Reshaping a minibinder against tail completion protein gp17

The starting design was a 94-residue minibinder that laid its second helix and second strand against the target, tail completion protein gp17 from Paracoccaceae, or possibly one domain of it.

Target sequence: MEKAFRTLVRTLTDVPVSFGILASGTDAPAVVLNTISDTEDHHMRGPDGLSRARIQLDVYAPTYGAAKTLSESLRRGLNGHRGGIFQGVFLDGVRDRYDTGDTTPLHRVSLDFRILYQR

Starting design: STLEIRVRNEKEVEKYIQEISDYLEKRAGKKFSEDTIENLVENLEYIVEQFIKSGKPIAAQRLLPGGYVLRIRLKRDKKTGIFTIELRLLRRNQ

The two are predicted to dock like this:
Amino acid sequence: MEKAFRTLVRTLTDVPVSFGILASGTDAPAVVLNTISDTEDHHMRGPDGLSRARIQLDVYAPTYGAAKTLSESLRRGLNGHRGGIFQGVFLDGVRDRYDTGDTTPLHRVSLDFRILYQR
Amino acid sequence: STLEIRVRNEKEVEKYIQEISDYLEKRAGKKFSEDTIENLVENLEYIVEQFIKSGKPIAAQRLLPGGYVLRIRLKRDKKTGIFTIELRLLRRNQ
Repeated sequence: MEKAFRTLVRTLTDVPVSFGILASGTDAPAVVLNTISDTEDHHMRGPDGLSRARIQLDVYAPTYGAAKTLSESLRRGLNGHRGGIFQGVFLDGVRDRYDTGDTTPLHRVSLDFRILYQR
Repeated sequence: STLEIRVRNEKEVEKYIQEISDYLEKRAGKKFSEDTIENLVENLEYIVEQFIKSGKPIAAQRLLPGGYVLRIRLKRDKKTGIFTIELRLLRRNQ
């Protein structure tokens, strides 16, 4: 599931996309993916026989406008997606948070997705 | 070094704002802004809330200003039900 989702996000942006720690030397803009939950890890499936996951997608950018633009593009490209193993990708929430007030500000927008997929 | 925070639920994370700020300042040699700390606490609250719903141990990472990566690990003590949030601050290019 995670490799497929990373590949999907990479079709929507040229910005580096990774699960977990970004490679050395990678600065903003960047997309970091974190799997928050996955029913496959507990050998459980929902009533429809599909596996379910939650992925937090974090957009980092050096400016407010860049963070907002990229996050909105990814939201539109991902919400409602069906294809391959994905029976549905659904936006569950957006958190626009900006780590400002430091000498090197960093803008972060978090998108929370629910993933319905078939193994 | 790491910082460990013990909470029963997501609502207790905010009690640790000062400890988190102090830990990050000590590790980075600089003070992070209130906005940065508050946004981090809110993210930790979300992660704990999702763990309560899913039961999966969580390992997550986020960027902080100044070229830092924060590693976040969440686990639950089976005997007490208490969540441990483990934080470790790293330099991204080191």

Along the helix, binder Asn39, Glu42, Asn43, Tyr46 and Gln50 met a largely polar surface that included target Arg54, Gln56, Arg97 and Asp99. The strand formed backbone hydrogen bonds from binder Gln61 and Leu63 to target Asn34 and Tyr60. All structures and binding outcomes here were computed, and none was measured. Each variant was built on, and compared with, the best design so far, called the working design.

The variant E42Y/A60L was predicted to destabilize binding. Binder Glu42 had formed a salt bridge with target Arg97, which tyrosine cannot replace, and leucine added bulk where Ala60 lay against target Asn34. The variant could not be placed reliably on the target, so either explanation remained an inference.

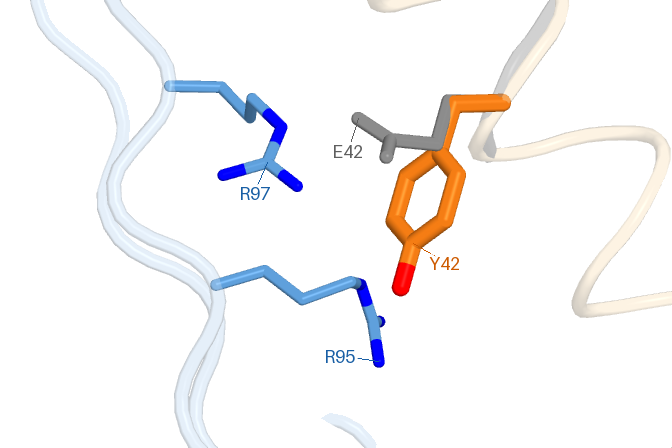
E42Y overlaid on the earlier pose near target Arg95 and Arg97, with the old side chain gray, the new one orange and target residues blue. The close-ups each come from a single predicted structure, whose polar contacts are dashed; the text counts only contacts that most of the models share.

Y46D/A60R left a weaker predicted binder, with no dependable pose. Binder Tyr46 had packed against target Arg95 and Asp112 and hydrogen-bonded to the latter. Aspartate would bring like charges together there, while arginine might crowd the site of binder Ala60.

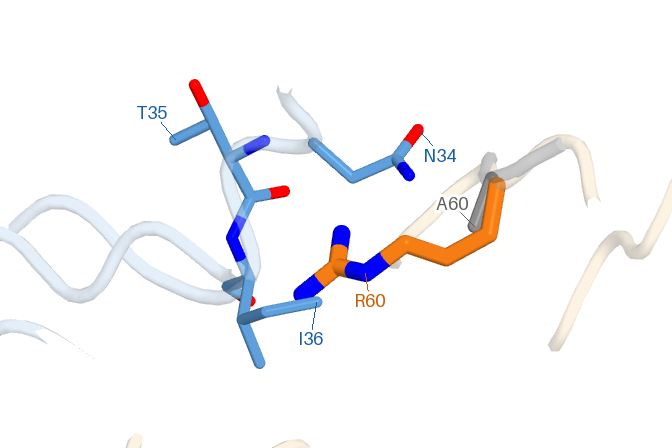
A60R overlaid on the earlier pose near target Asn34, Thr35 and Ile36.

Carrying Q61N/P65V, the binder underperformed the working design in the model. Its placement was uncertain, but the shorter asparagine may have missed the hydrogen bond from binder Gln61 to the backbone of target Ile21. Valine also removed the loop constraint of binder Pro65, which had rested on target Asp99.

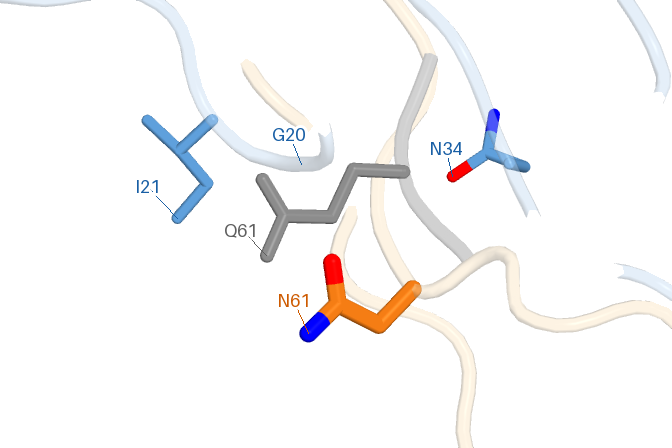
Q61N overlaid on the earlier pose near target Gly20, Ile21 and Asn34.

E42T/S54A/N93M was computed to be affinity-reducing and gave no trustworthy pose. Binder Ser54 and Asn93 had only grazed the target, so losing the salt bridge from Glu42 to target Arg97 was a plausible cause, though not an isolated one.

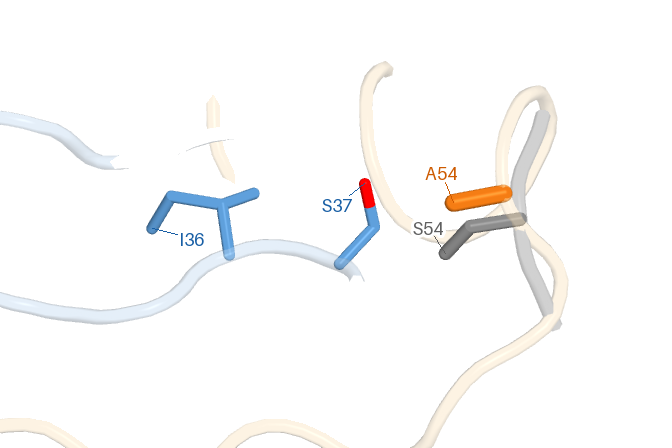
S54A overlaid on the earlier pose near target Ile36 and Ser37.

With V7F/T36E, predicted affinity decreased, and the binding position was unresolved. Binder Val7 had made no lasting target contact, while Thr36 had brushed target Asp99 and Thr100. Glutamate might have been repelled by this acidic loop, or phenylalanine might have disturbed the binder's fold.

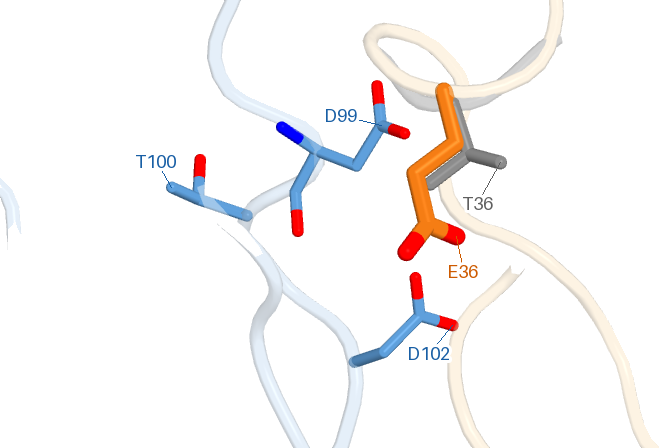
T36E overlaid on the earlier pose near target Asp99, Thr100 and Asp102.

Swapping in F32H/V69T weakened modelled binding and left the pose in doubt. Binder Phe32 had not engaged the target, but Val69 had packed against target Ile21. Threonine keeps the shape of valine while putting a hydroxyl into that nonpolar contact.

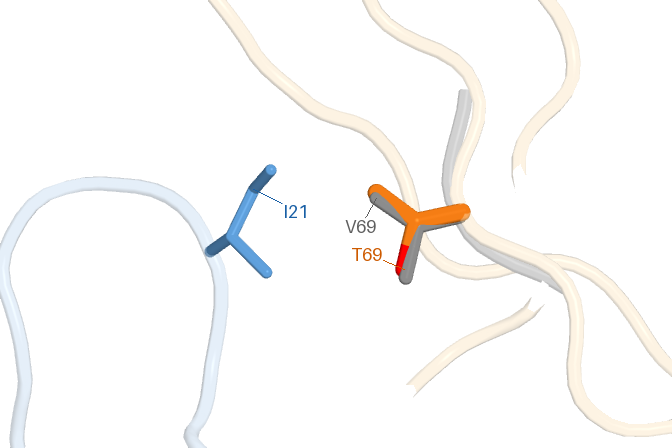
V69T overlaid on the earlier pose near target Ile21.

T36Q/V69I/R71L was predicted to be destabilizing for binding. It altered binder Val69 and Arg71, both of which had leaned on target Ile21, and lengthened residue 36 beside target Asp99. Without a credible pose, the contacts could not show which change mattered.

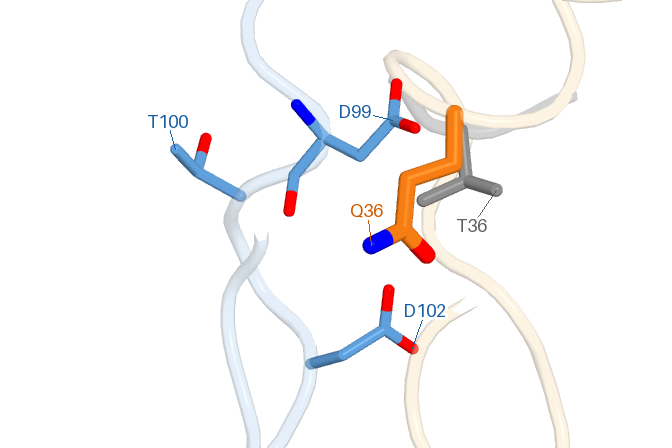
T36Q overlaid on the earlier pose near target Asp99, Thr100 and Asp102.

Y46H/L63T made a weaker binder by prediction, again without a settled position. Both side chains became smaller and more polar, which may have eroded the packing of binder Tyr46 on target Arg95 and Asp112, and of Leu63 on target Tyr60.

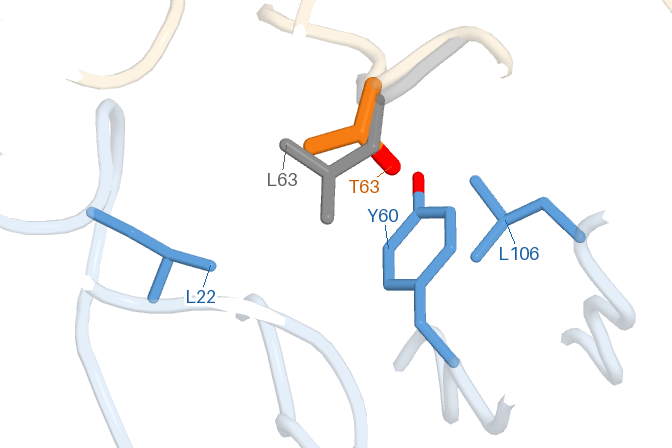
L63T overlaid on the earlier pose near target Leu22, Tyr60 and Leu106.

The binder carrying P57G/Q61I outperformed the working design in predicted binding and replaced it. Binder Ile61 gave up glutamine's hydrogen bond to target Ile21 but kept the backbone bond to Asn34, and it packed against target Gly20, Leu22 and Val32. Binder Val69 shifted from target Ile21 to Leu22. A nonpolar, strand-favoring residue plausibly suited this patch, although Gly57, itself out of contact, may have contributed.

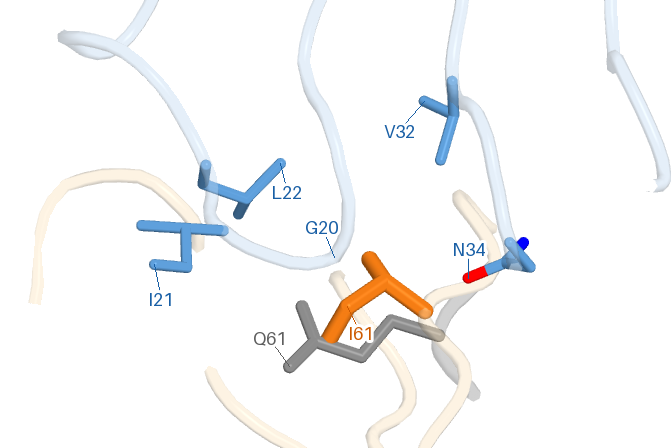
Q61I near target Gly20, Ile21, Leu22, Val32 and Asn34.

K31S/I61L was affinity-reducing in the model. Binder Leu61 touched target Gly20, Ile21 and Leu22 but no longer Val32, suggesting that shape mattered as well as hydrophobicity. Ser31 also lost lysine's faint contact with target Asp102. Elsewhere, binder Ser33 gained a hydrogen bond to target Thr100, while Arg92 stopped packing on target Thr26.

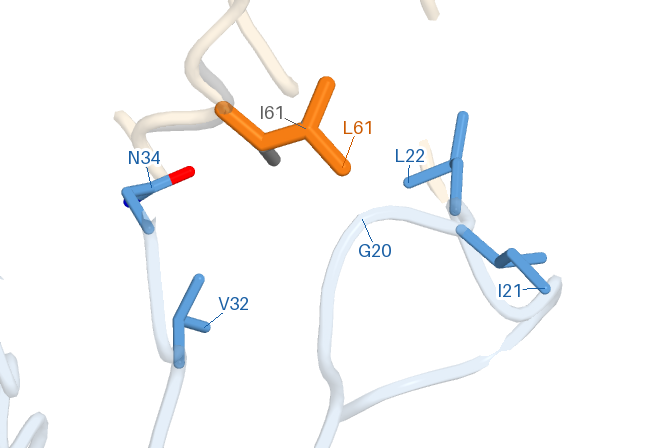
I61L near target Gly20, Ile21, Leu22, Val32 and Asn34.

As a result of Y46L/I61F/P65K, computed affinity fell sharply, and no reliable pose emerged. Leucine could not reproduce the hydrogen bond from binder Tyr46 to target Asp112, and phenylalanine may have been too large for the site of Ile61. Lysine displaced the proline that had packed on target Asp99 and Asp102.

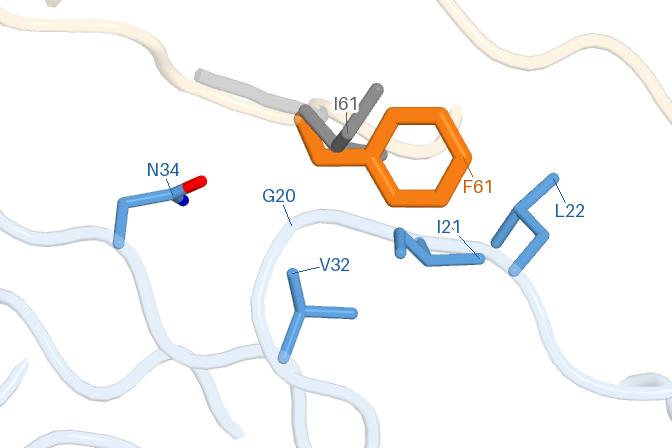
I61F overlaid on the earlier pose near target Gly20, Ile21, Leu22, Val32 and Asn34.

Swapping in Y46R/I61N left a far weaker predicted binder whose placement was unclear. Arginine at binder position 46 might pair with target Asp112, but would also approach target Arg95. Asparagine offered little nonpolar surface to target Leu22 and Val32.

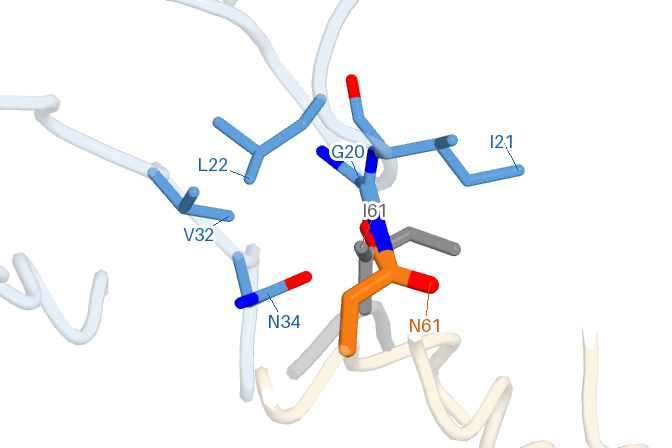
I61N near target Gly20, Ile21, Leu22, Val32 and Asn34.

E14K/I61H/E86K was predicted to stabilize binding and became the working design. Binder His61 packed on target Gly20 and Ile21 and retained the backbone bond to Asn34. Binder Leu63 gained packing on target Ile21 and a backbone bond to Arg108, and Pro65 reached target Leu106. Meanwhile, binder Tyr46 lost its hydrogen bond to target Asp112, and Val69 left target Leu22. Neither lysine contacted the target steadily, but their added positive charge might have complemented its acidic loops, so histidine could not be credited alone.

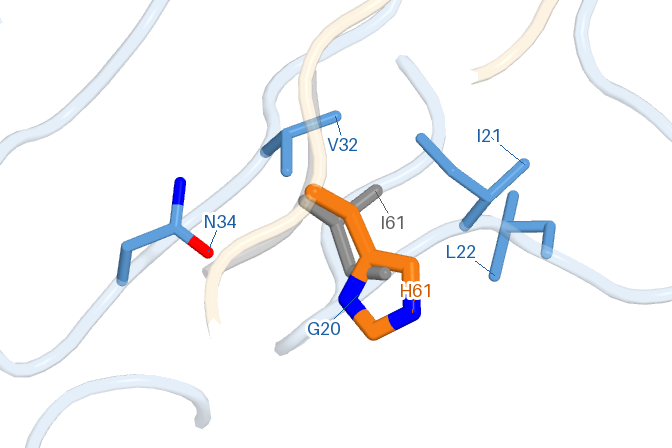
I61H near target Gly20, Ile21, Leu22, Val32 and Asn34.

E42Y/V69L left a much weaker binder in the prediction, with no convincing pose. Once more the salt bridge from binder Glu42 to target Arg97 was removed, this time alongside an enlargement of Val69 next to target Ile21.

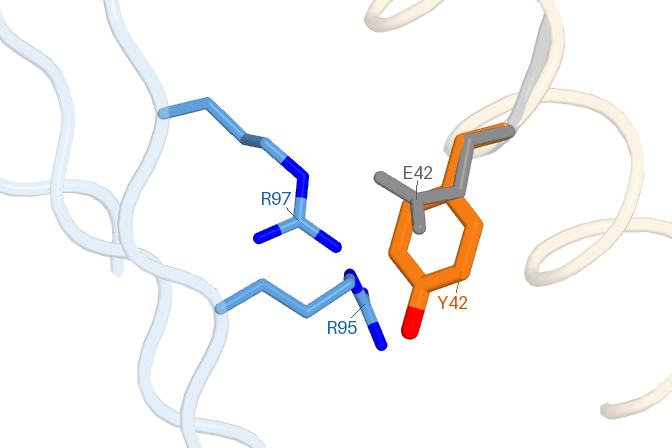
E42Y overlaid on the earlier pose near target Arg95 and Arg97.

With F51M/R92K, the binder fell far short of the working design in modelled binding. Binder Arg92 had packed on target Thr26 and formed a salt bridge with Asp27. Lysine held neither contact despite having the same charge, perhaps because it lacks arginine's reach and broad guanidinium group. Met51 lost phenylalanine's light touch on target Ile36. Binder Leu63 and Val69 also slipped off target Ile21, and the backbone bond to target Arg108 disappeared.

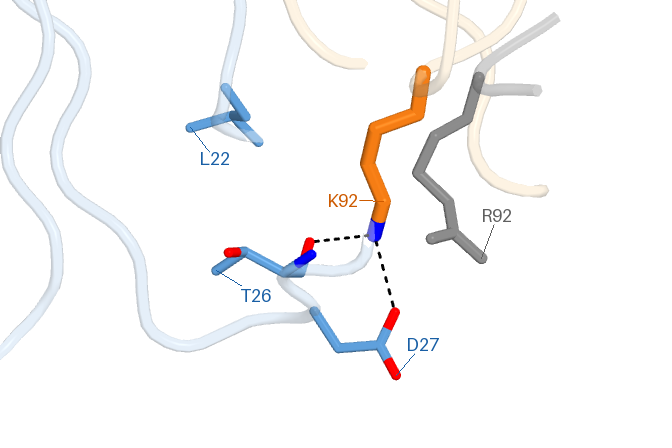
R92K near target Leu22, Thr26 and Asp27.

S54D/H61I was computed to be affinity-enhancing and was carried forward. The restored binder Ile61 packed on target Gly20 and Val32, while Asp54 made no lasting contact. Binder Asp35 gained a hydrogen bond to the backbone of target Thr100, and Ile52 settled against target Thr39. The result was consistent with isoleucine suiting position 61, though it did not separate the two changes.

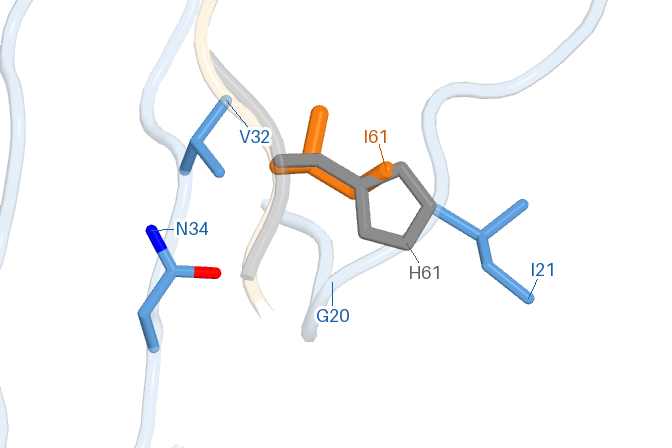
H61I near target Gly20, Ile21, Val32 and Asn34.

As a result of N39D/Q50E, predicted affinity dropped steeply. Binder Asp39 formed a salt bridge with target Arg108, and Glu50 traded glutamine's hydrogen bond to target Arg54 for a salt bridge. However, aspartate lost the hydrogen bonds from Asn39 to target Asp99 and the Tyr98 backbone. Binder Ser33 and Asp35 also released the backbone of target Thr100, as Ser33 and Thr36 bonded to target Asp99. The new ion pairs apparently did not compensate for this rearranged network.

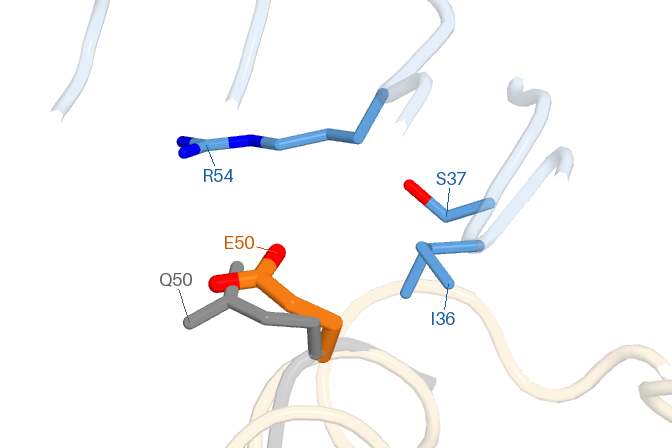
Q50E near target Ile36, Ser37 and Arg54.

Swapping in N43S/N93L left a far weaker binder by computation. The shorter binder Ser43 lost asparagine's hydrogen bond to target Gln56, and Leu93 only skimmed target Ser24 and Gly25, where Asn93 had packed on Ser24. Binder Arg62 gained a salt bridge to target Asp99, but Leu63 lost its backbone bond to target Arg108 and Pro65 left target Leu106.

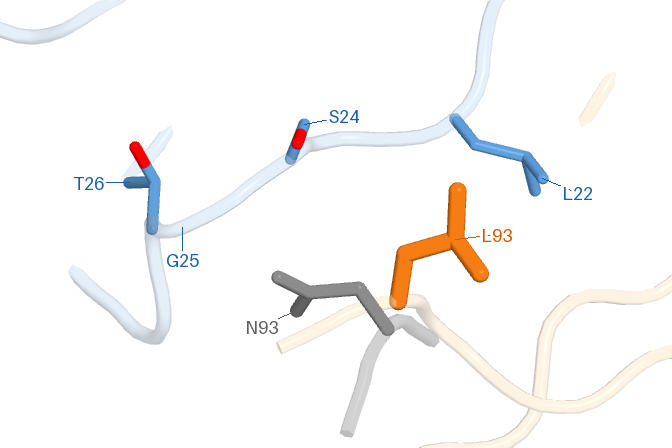
N93L near target Leu22, Ser24, Gly25 and Thr26.

The best design overall was therefore the one reached with S54D/H61I, which differed from the start by E14K/S54D/P57G/Q61I/E86K. It was predicted to bind far better than the starting design, with a confidently modelled interface. Among its changed residues, only Ile61 touched the target steadily, so direct contacts explained the gain only in part.

Final design: STLEIRVRNEKEVKKYIQEISDYLEKRAGKKFSEDTIENLVENLEYIVEQFIKDGKGIAAIRLLPGGYVLRIRLKRDKKTGIFTIKLRLLRRNQ

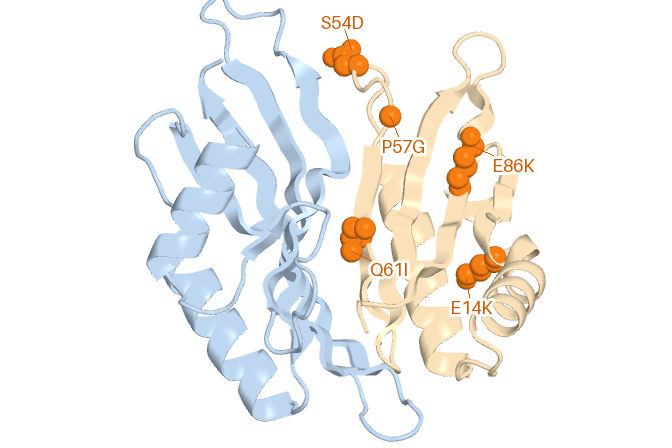
The whole final complex, with the target pale blue, the binder pale orange and side chains that differ from the start as orange spheres.

For this target, the predictions favored a binder strand anchored by backbone bonds to target Asn34, Tyr60 and Arg108. On that strand they favored isoleucine at position 61 against target Gly20 and Val32, with histidine also accommodated, a small alanine at 60 and leucine at 63, followed by proline at 65. Along the binder helix, they favored neutral amides at 39, 43 and 50, facing target Asp99, Gln56 and Arg54 respectively, glutamate at 42 for target Arg97, and tyrosine at 46 against target Asp112. Binder Ser33, Asp35 and Thr36 held the target loop at Thr100, and a long, basic Arg92 reached target Asp27.

The predictions disfavored variants that added bulk at binder position 60, put asparagine, leucine or phenylalanine at 61, replaced Glu42, Tyr46, Val69 or Arg92, shortened Asn43, or turned the amides at 39 and 50 into acids. Because every variant combined changes, these preferences were inferences about positions that had never been tested alone.